# Side-chain preferences of a minibinder against calcineurin subunit B

Target, calcineurin subunit B from Tubulinosematidae (possibly a single domain): MGNTTSDLTNDEIEDLTTWTTFTPKEIEVIFDRFNELDIRNNGYLSFTELMRLPEFHSNPLAPLFIREIERIVDYNNISFPHFLEILEIFSVRKDAKHRILFLFKVFDLNNENRLCKHVLRKIAFMIGSTDFYSVLKDYDLENKGYLNYKDFTKFYYNENVDEVLAFDYSKHIPKRKWLNFRELIRFLFGI

Starting design, a 64-residue minibinder: SNSDSQFPFADLLILGVRNGASAESLRRLYERMRRAGEVDDFRAVADSLDPDSEAYRILRDILA

Folding the sequences together gives this model.
């Protein structure tokens, strides 16, 4: 679709296609978008440049999403393979377990592998809401006072969170649309 | 235009390791890294892996 010029070699596209779930066409479209974000034209995105994506710019939880991305890639700068690795988490072609873990760790503010009431309160405060997300609380079926990963997984599937968070990179992607984080926040918190 | 690699080969190597790349595909990447003078980068990635992992054994075998 359209007149796209790629600087990736055939070997690079083959390796990236083999080692991710993306097709060659998706990789080329994503590479063009990576280059649009790389304002300094140095082959890397800083986390400051990553924050310029609309999904982070308008997202009150952007610092938490960025924190978890930093933990996953464990690098100072985001190269194109890192960018693919980040986007692939949210791809419909990737197993949902990766998105569930990502989101759980975003909410796991104290790195305790559990989502307790005070953590959920802190998140609600950060987004400017006085309401708690009561649906999430109902998944503490054993009345532990917190949700563990298994409880969160049940919430994620039963509430169809993946229909909101997962992204289909094979479809036409509007120029400013990269991820569904804005839609996710709307879905989870009503804002 | 820039005819050189658009990103470090080491980052591509790490992506491959994390996604269970075959020994054959990793050996092909090694040959490209060797031709580019980046064997030290390949070795650094190998040294960073868990010595008990299959990925470590594969990369060390390629380096041998």
């Amino acid at each position: 679709m359209g007149n796209t010029t790629s600087d990736l070699t055939n070997d690079e596209i083959e390796d990236l296609t083999t080692w991710t779930t993306f097709t060659p066409k998706e990789i080329e479209v994503i590479f063009d978008r990576f280059n649009e974000l790389d304002i300094r034209n140095n082959g890397y995105l800083s986390f400051t440049e990553l924050m310029r994506l609309p999904e982070f710019h308008s997202n009150p939880l952007a610092p938490l999403f960025i924190r978890e991305i930093e933990r996953i890639v464990d690098y100072n700068n985001i190269s194109f393979p890192h960018f693919l690795e980040i986007l692939e988490i949210f791809s419909v072609r990737k197993d949902a377990k990766h998105r569930i873990l990502f989101l759980f760790k975003v909410f796991d503010l104290n790195n305790e592998n559990r989502l307790c009431k005070h953590v959920l309160r802190k998140i609600a405060f950060m987004i400017g809401s006085t309401d708690f997300y009561s649906v999430l609380k109902d998944y503490d079926l054993e009345n532990k006072g917190y949700l563990n990963y298994k409880d969160f997984t049940k919430f994620y599937y039963n509430e169809n969170v993946d229909e909101v968070l997962a992204f289909d990179y094979s479809k036409h992607i509007p120029k400013r649309k990269w991820l569904n984080f804005r839609e996710l926040i709307r879905f989870l918190f009503g804002i | 235009s820039n005819s050189d690699s658009q990103f470090p080969f080491a980052d591509l190597l790490i992506l491959g390791v994390r996604n269970g790349a075959s020994a054959e595909s990793l050996r092909r990447l090694y040959e490209r890294m060797r031709r580019a003078g980046e064997v030290d980068d390949f070795r650094a990635v190998a040294d960073s892996l868990d010595p008990d992992s299959e990925a470590y054994r594969i990369l060390r075998d390629i380096l041998a």

The site combines the target's N-terminal helix, which carries Asp11, Glu12, Asp15 and Trp19, with a neighbouring surface formed by Tyr44, Phe80, Pro81 and Glu85. The binder meets it with an N-terminal loop and its first two helices. All structures and binding effects here are model predictions, and experiments might show otherwise. Each trial modifies the running best, initially the starting design, and is compared with it.

## Trial 1: p.Ser25Met

Binder Ser25, in helix 2, lies against target Trp19 and hydrogen-bonds to it. With methionine there, computed binding goes down, and the mutation is dropped. The variant cannot be placed reliably on the target. Methionine lacks the hydroxyl and is bulkier, so it probably gives up the bond while crowding the indole ring.

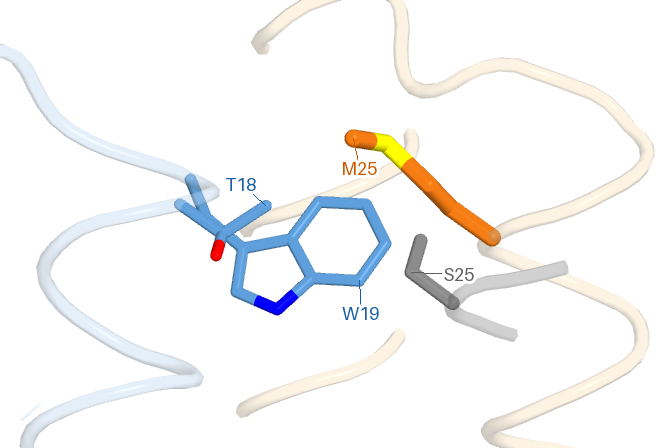
p.Ser25Met beside target Thr18 and Trp19, with the old side chain in gray, the new one in orange and target residues in blue. Here and below, any dashes link polar atoms that lie close in one sampled model; some don't hold up in repeat predictions, and the text doesn't count them.

## Trial 2: p.Arg32Lys

Further along helix 2, binder Arg32 touches target Asp11 and forms a salt bridge with target Asp15. Lysine leaves computed binding essentially unchanged, so arginine stays. The new side chain keeps the bridge but loses the other contact, suggesting that positive charge matters more here than the shape of the charged group.

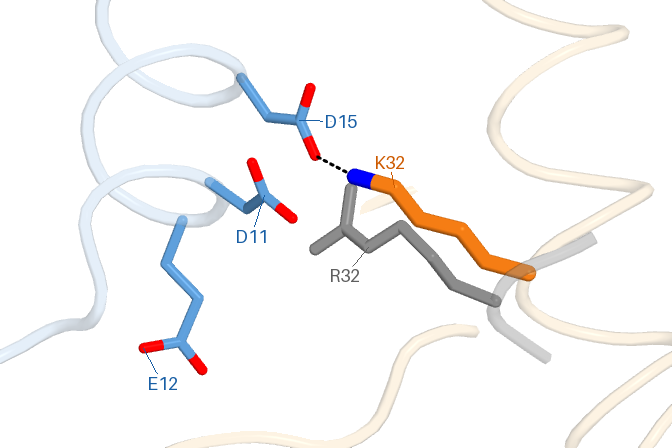
p.Arg32Lys with target Asp11, Glu12 and Asp15.

## Trial 3: p.Gln6Arg

In the binder's N-terminal loop, Gln6 rests against target Asp7, Leu8 and Phe31. Computed binding goes up with arginine, and this variant becomes the running best. Arg6 still meets target Leu8 and Phe31, while adding a hydrogen bond to the target's Asp7 backbone and a salt bridge to its Glu12. A long, positive side chain plausibly suits this mixed hydrophobic and acidic patch.

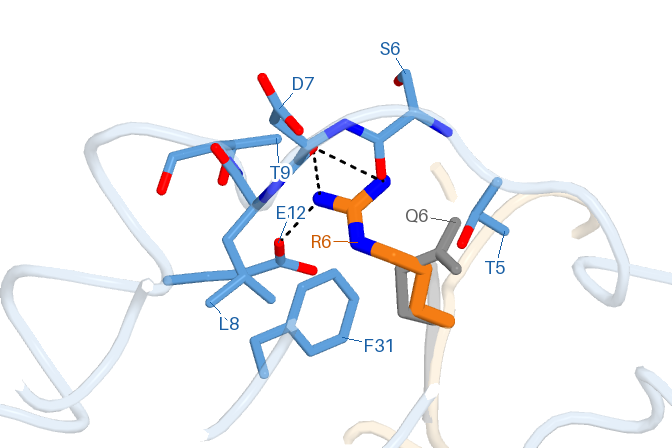
p.Gln6Arg near target Asp7, Leu8, Glu12 and Phe31.

## Trial 4: p.Ser5Arg/p.Pro8Ser/p.Asn19Gln

Binder Ser5 now has no stable partner, Pro8 contacts target Tyr44, and Asn19, in helix 1, touches target Trp19 and hydrogen-bonds to its backbone. Together the mutations raise computed binding, and all three are carried forward.

Arg5 only grazes target Glu12, Ser8 makes no lasting contact, and Gln19 stays against the tryptophan without the hydrogen bond. Meanwhile binder Arg6 gains a salt bridge to target Asp38 and a hydrogen bond to target Asn41. A repositioned loop may explain the gain, but no single mutation can be credited.

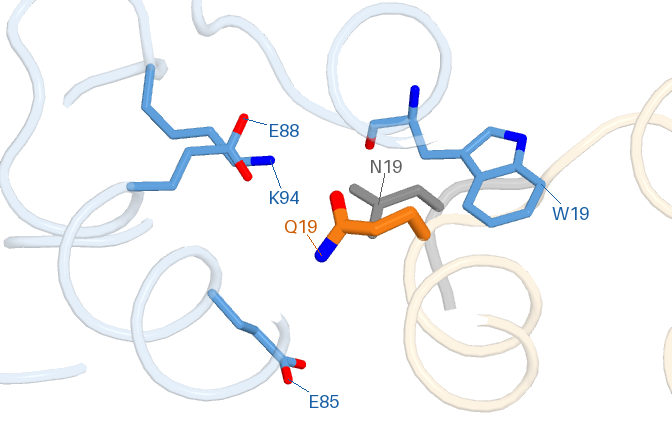
p.Asn19Gln with target Trp19, Glu85, Glu88 and Lys94.

## Trial 5: p.Ser3Arg/p.Asp4Arg/p.Arg5Pro/p.Gly16Ala

Binder Ser3 and Asp4 have no steady hold on the target, while Arg5 skims target Glu12 and Gly16, in helix 1, skims target Trp19. Computed binding goes down, and the set is discarded. Ala16 now presses on the tryptophan, but the new loop residues make faint contacts at most, and binder Arg6 loses its links to target Asp38 and Asn41. A disturbed loop is one possible cause.

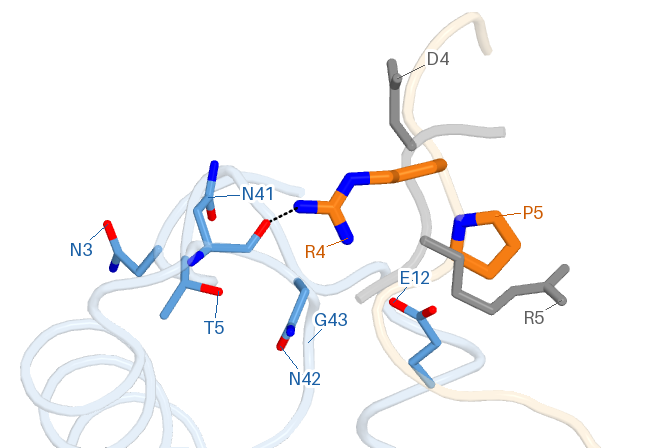
p.Asp4Arg and p.Arg5Pro near target Glu12, Asn41, Asn42 and Gly43.

## Trial 6: p.Ser3Arg

Binder Ser3, which has no regular target partner, now changes alone. Computed binding holds about level, and serine is retained. Arg3 finds no partner either, so positive charge seems to need an acidic group within reach. This mutation alone is unlikely to account for the loss in trial 5.

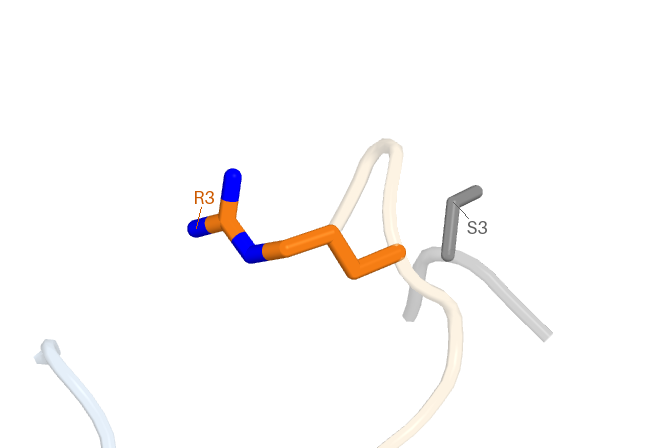
p.Ser3Arg, with no target residue close enough to be drawn.

## Trial 7: p.Arg18Ile/p.Leu29Met/p.Arg32His

Binder Arg18, in helix 1, forms a salt bridge with target Glu85, touches target Val73 and hydrogen-bonds to the backbone of target Ile72. In helix 2, Leu29 lies on target Trp19, and Arg32 pairs with target Asp11 and Asp15. Computed binding goes down sharply, and the running best stands. No dependable arrangement of the complex emerges. Isoleucine is uncharged and histidine mostly so, making lost salt bridges a likely cause, although methionine may contribute.

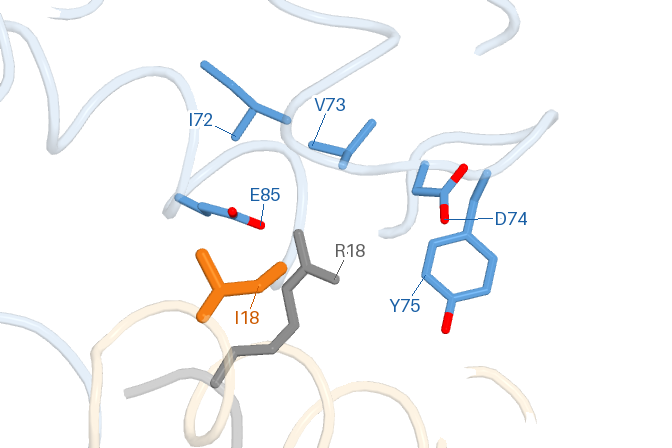
p.Arg18Ile near target Ile72, Val73 and Glu85.

## Trial 8: p.Asp4Met/p.Leu26Ile/p.Arg28Gln/p.Arg32Glu

Binder Asp4 lacks a stable contact. In helix 2, Leu26 touches target Trp19, Arg28 brushes target Glu14, and Arg32 bridges target Asp11 and Asp15. The result is a large fall in computed binding, and none of the four is kept. Met4 only grazes target Glu12, Ile26 and Gln28 have no steady partners, and Glu32 puts negative charge beside target Asp15. Exchanging attraction for repulsion is the most plausible explanation, though it is not tested alone.

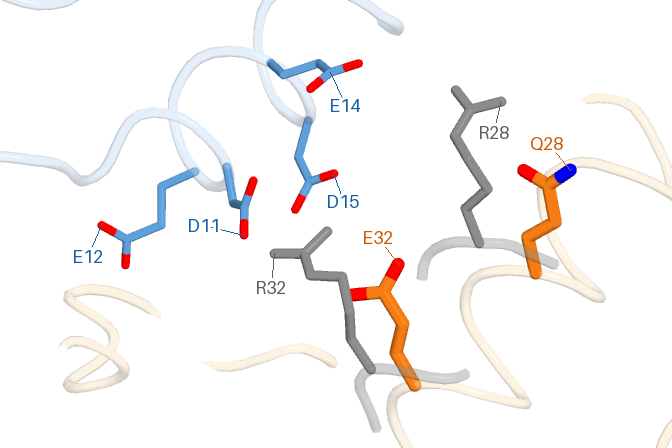
p.Arg32Glu and p.Arg28Gln with target Asp11, Glu12, Glu14 and Asp15.

## Trial 9: p.Ile14Val/p.Leu15Ile/p.Gln19Asp

Along binder helix 1, Ile14 contacts target Tyr75, Leu15 meets target Pro81 and Glu85, and Gln19 lies against target Trp19. Computed binding drops steeply, so the variant is set aside. Its position on the target is uncertain. Aspartate would bring negative charge near target Glu85 and Glu88, and isoleucine, which branches close to the backbone, may fit less well than leucine.

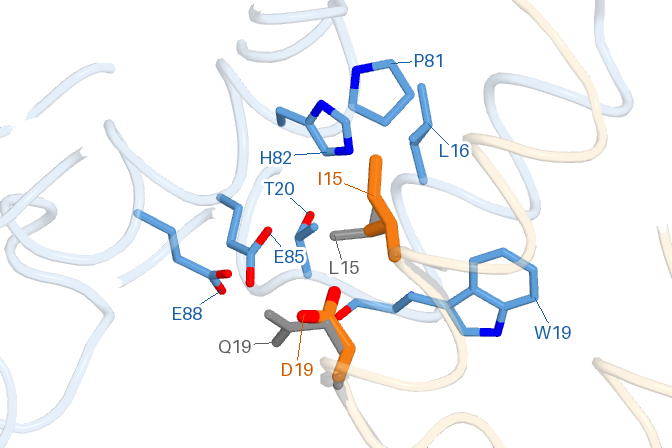
p.Leu15Ile and p.Gln19Asp, laid onto the earlier design's pose, near target Trp19, Pro81, Glu85 and Glu88.

## Trial 10: p.Phe7Arg

Binder Phe7 extends from the loop to sit among target Leu8, Glu12, Phe80 and Pro81. Arginine lowers computed binding and is not adopted. It makes only glancing contacts, including target Tyr44 and Phe80, and binder Arg6 loses target Phe31 and Asp38. This largely hydrophobic pocket appears to prefer a ring to a charge, despite the nearby glutamate.

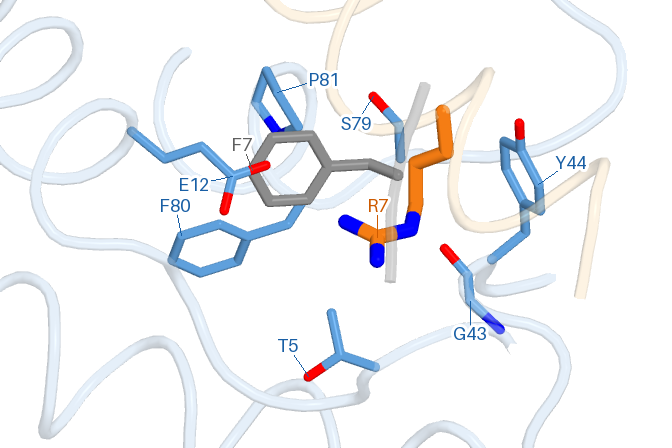
p.Phe7Arg with target Glu12, Tyr44, Phe80 and Pro81.

## Trial 11: p.Arg6Gln

In the running best, binder Arg6 touches target Phe31, hydrogen-bonds to target Asn35 and Asn41, and pairs with target Asp38. On returning to glutamine, computed binding goes down, so arginine remains. Gln6 contacts target Asp7, Leu8, Glu12 and Phe31 and forms hydrogen bonds, but no salt bridge. Together with trial 3, this suggests that the charge is useful even when its partner changes.

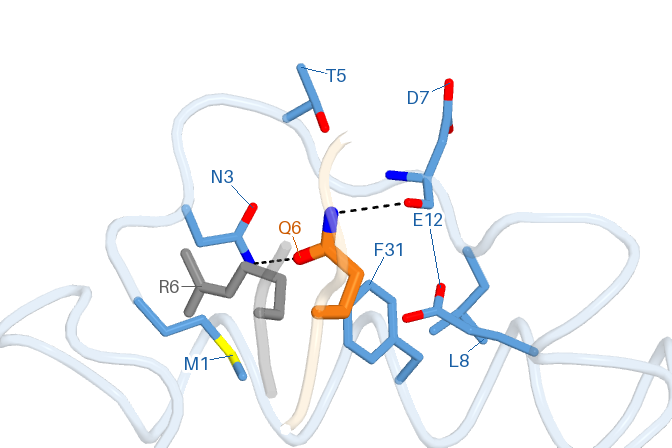
p.Arg6Gln near target Asp7, Leu8, Glu12 and Phe31.

## Trial 12: p.Gln19His

Binder Gln19 rests on target Trp19. With histidine, computed binding declines, and the running best is unchanged. His19 keeps that contact, touches target Glu85 and hydrogen-bonds to target Glu88, while binder Arg18 no longer lies against Glu85. The ring may intrude on the arginine, but the contacts do not clearly explain the loss.

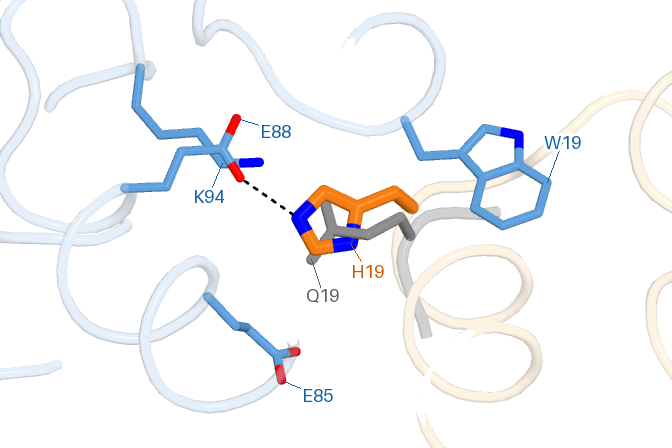
p.Gln19His with target Trp19, Glu85, Glu88 and Lys94.

## Trial 13: p.Gly16Phe

Binder Gly16 makes only marginal contact with target Trp19. Computed binding goes down by a wide margin with phenylalanine, and glycine is kept. The new ring does reach the tryptophan, but binder Leu12 loses target Leu16 and Trp19, and binder Ser25 loses its hydrogen bond. Glycine probably leaves room that the indole needs to meet these other residues.

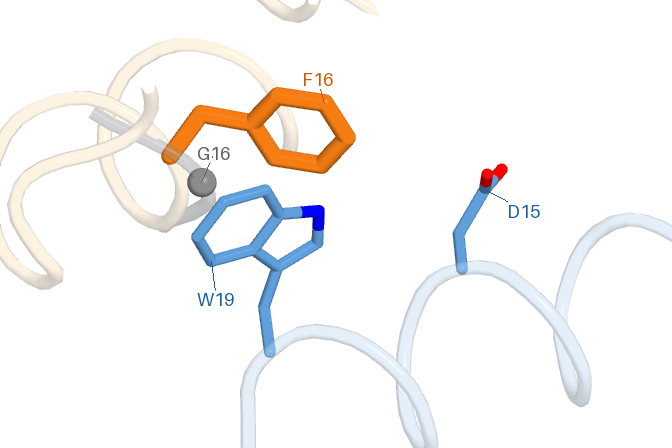
p.Gly16Phe beside target Asp15 and Trp19.

## Trial 14: p.Asp11Glu/p.Ile14Ser/p.Gln19Lys/p.Leu26Ile

Binder Asp11, in helix 1, touches target Ser79, Ile14 meets target Tyr75, and both Gln19 and Leu26 contact target Trp19. Computed binding goes up, and all four mutations enter the running best.

The longer Glu11 keeps its contact and hydrogen-bonds to target Tyr44. Lys19 lies along the tryptophan and forms a salt bridge with target Glu88, although it also approaches the like-charged target Lys94. Ser14 and Ile26 have no steady partners, and binder Arg6 switches from target Asp38 to Glu12. The new polar links may outweigh the lost packing, but their contributions cannot be separated.

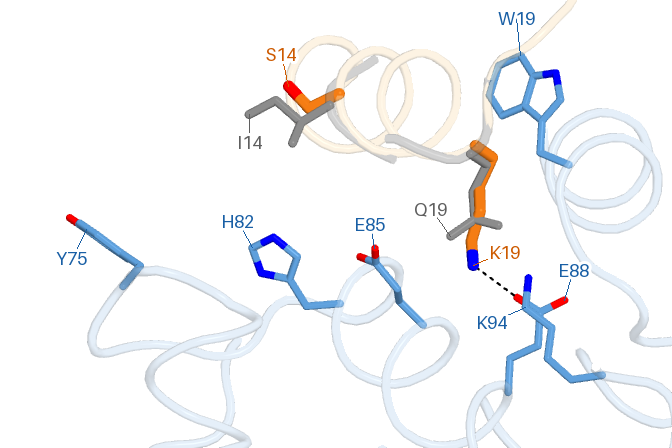
p.Gln19Lys and p.Ile14Ser near target Trp19, Tyr75, Glu88 and Lys94.

## Trial 15: p.Ser1Leu/p.Asn2Leu/p.Arg6Tyr/p.Arg32Thr

Binder Ser1 has no stable contact, and Asn2 brushes target Asn41. Arg6 pairs with target Glu12, and Arg32 with target Asp11 and Asp15. A large drop in computed binding follows, and the variant is discarded. No trustworthy placement is obtained. Removing both arginines probably costs their salt bridges, while the effect of the leucines is unknown.

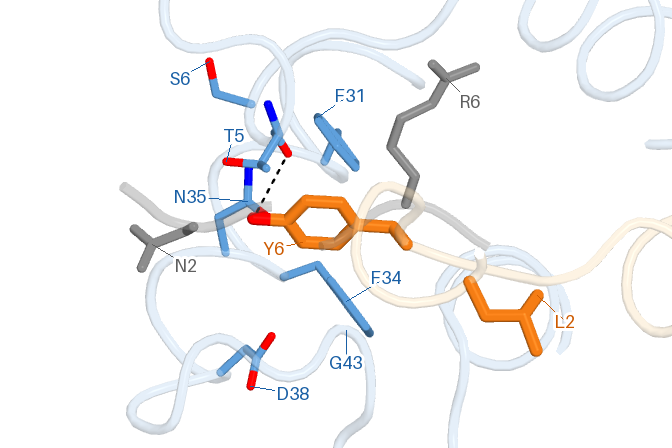
p.Arg6Tyr and p.Asn2Leu near target Phe31, Phe34, Asn35 and Asp38.

## The resulting design

The overall best comes from trial 14: SNSDRRFSFAELLSLGVRKGASAESIRRLYERMRRAGEVDDFRAVADSLDPDSEAYRILRDILA

It carries p.Ser5Arg/p.Gln6Arg/p.Pro8Ser/p.Asp11Glu/p.Ile14Ser/p.Asn19Lys/p.Leu26Ile. Its computed binding is far above that of the starting design, and its interface is predicted with confidence. In this complex, binder Arg5 hydrogen-bonds to target Asn41, and binder Arg28 forms salt bridges with target Glu14 and Asp15.

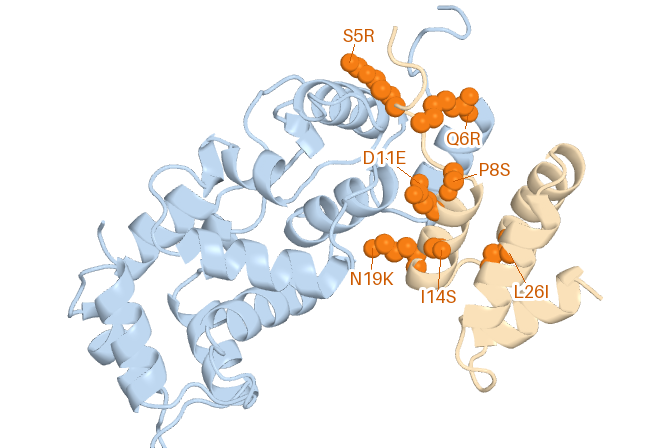
The whole final complex, with the target in pale blue, the binder in pale orange and side chains that differ from the start as orange spheres.

## What the target asks of a binder

The predictions favor positive side chains placed directly against the target's acidic groups. The clearest case is binder Arg6, near target Glu12 or Asp38. At binder position 32, arginine and lysine serve about equally against target Asp15. Binder Arg18, Lys19 and Arg28 fit the same pattern, and binder Glu11 reaches target Tyr44, but none of these is tested alone.

The predictions also favor preserving the nonpolar contacts. Binder Phe7 occupies the pocket by target Phe80 and Pro81, and binder Leu15 also meets Pro81. Target Trp19 is enclosed by binder Leu12, Ala21 and Leu29, with Gly16 leaving space and Ser25 supplying a hydrogen bond. Binder positions 14 and 26 can give up their contacts, at least alongside the other changes of trial 14.

On this computed evidence, a binder should avoid bulky residues at its positions 16 and 25, arginine at 7, histidine at 19 and loss of charge at 6. Acidic residues at 19 or 32, and stripping several salt-bridging arginines at once, also appear unfavorable, although these are seen only in combination with other mutations.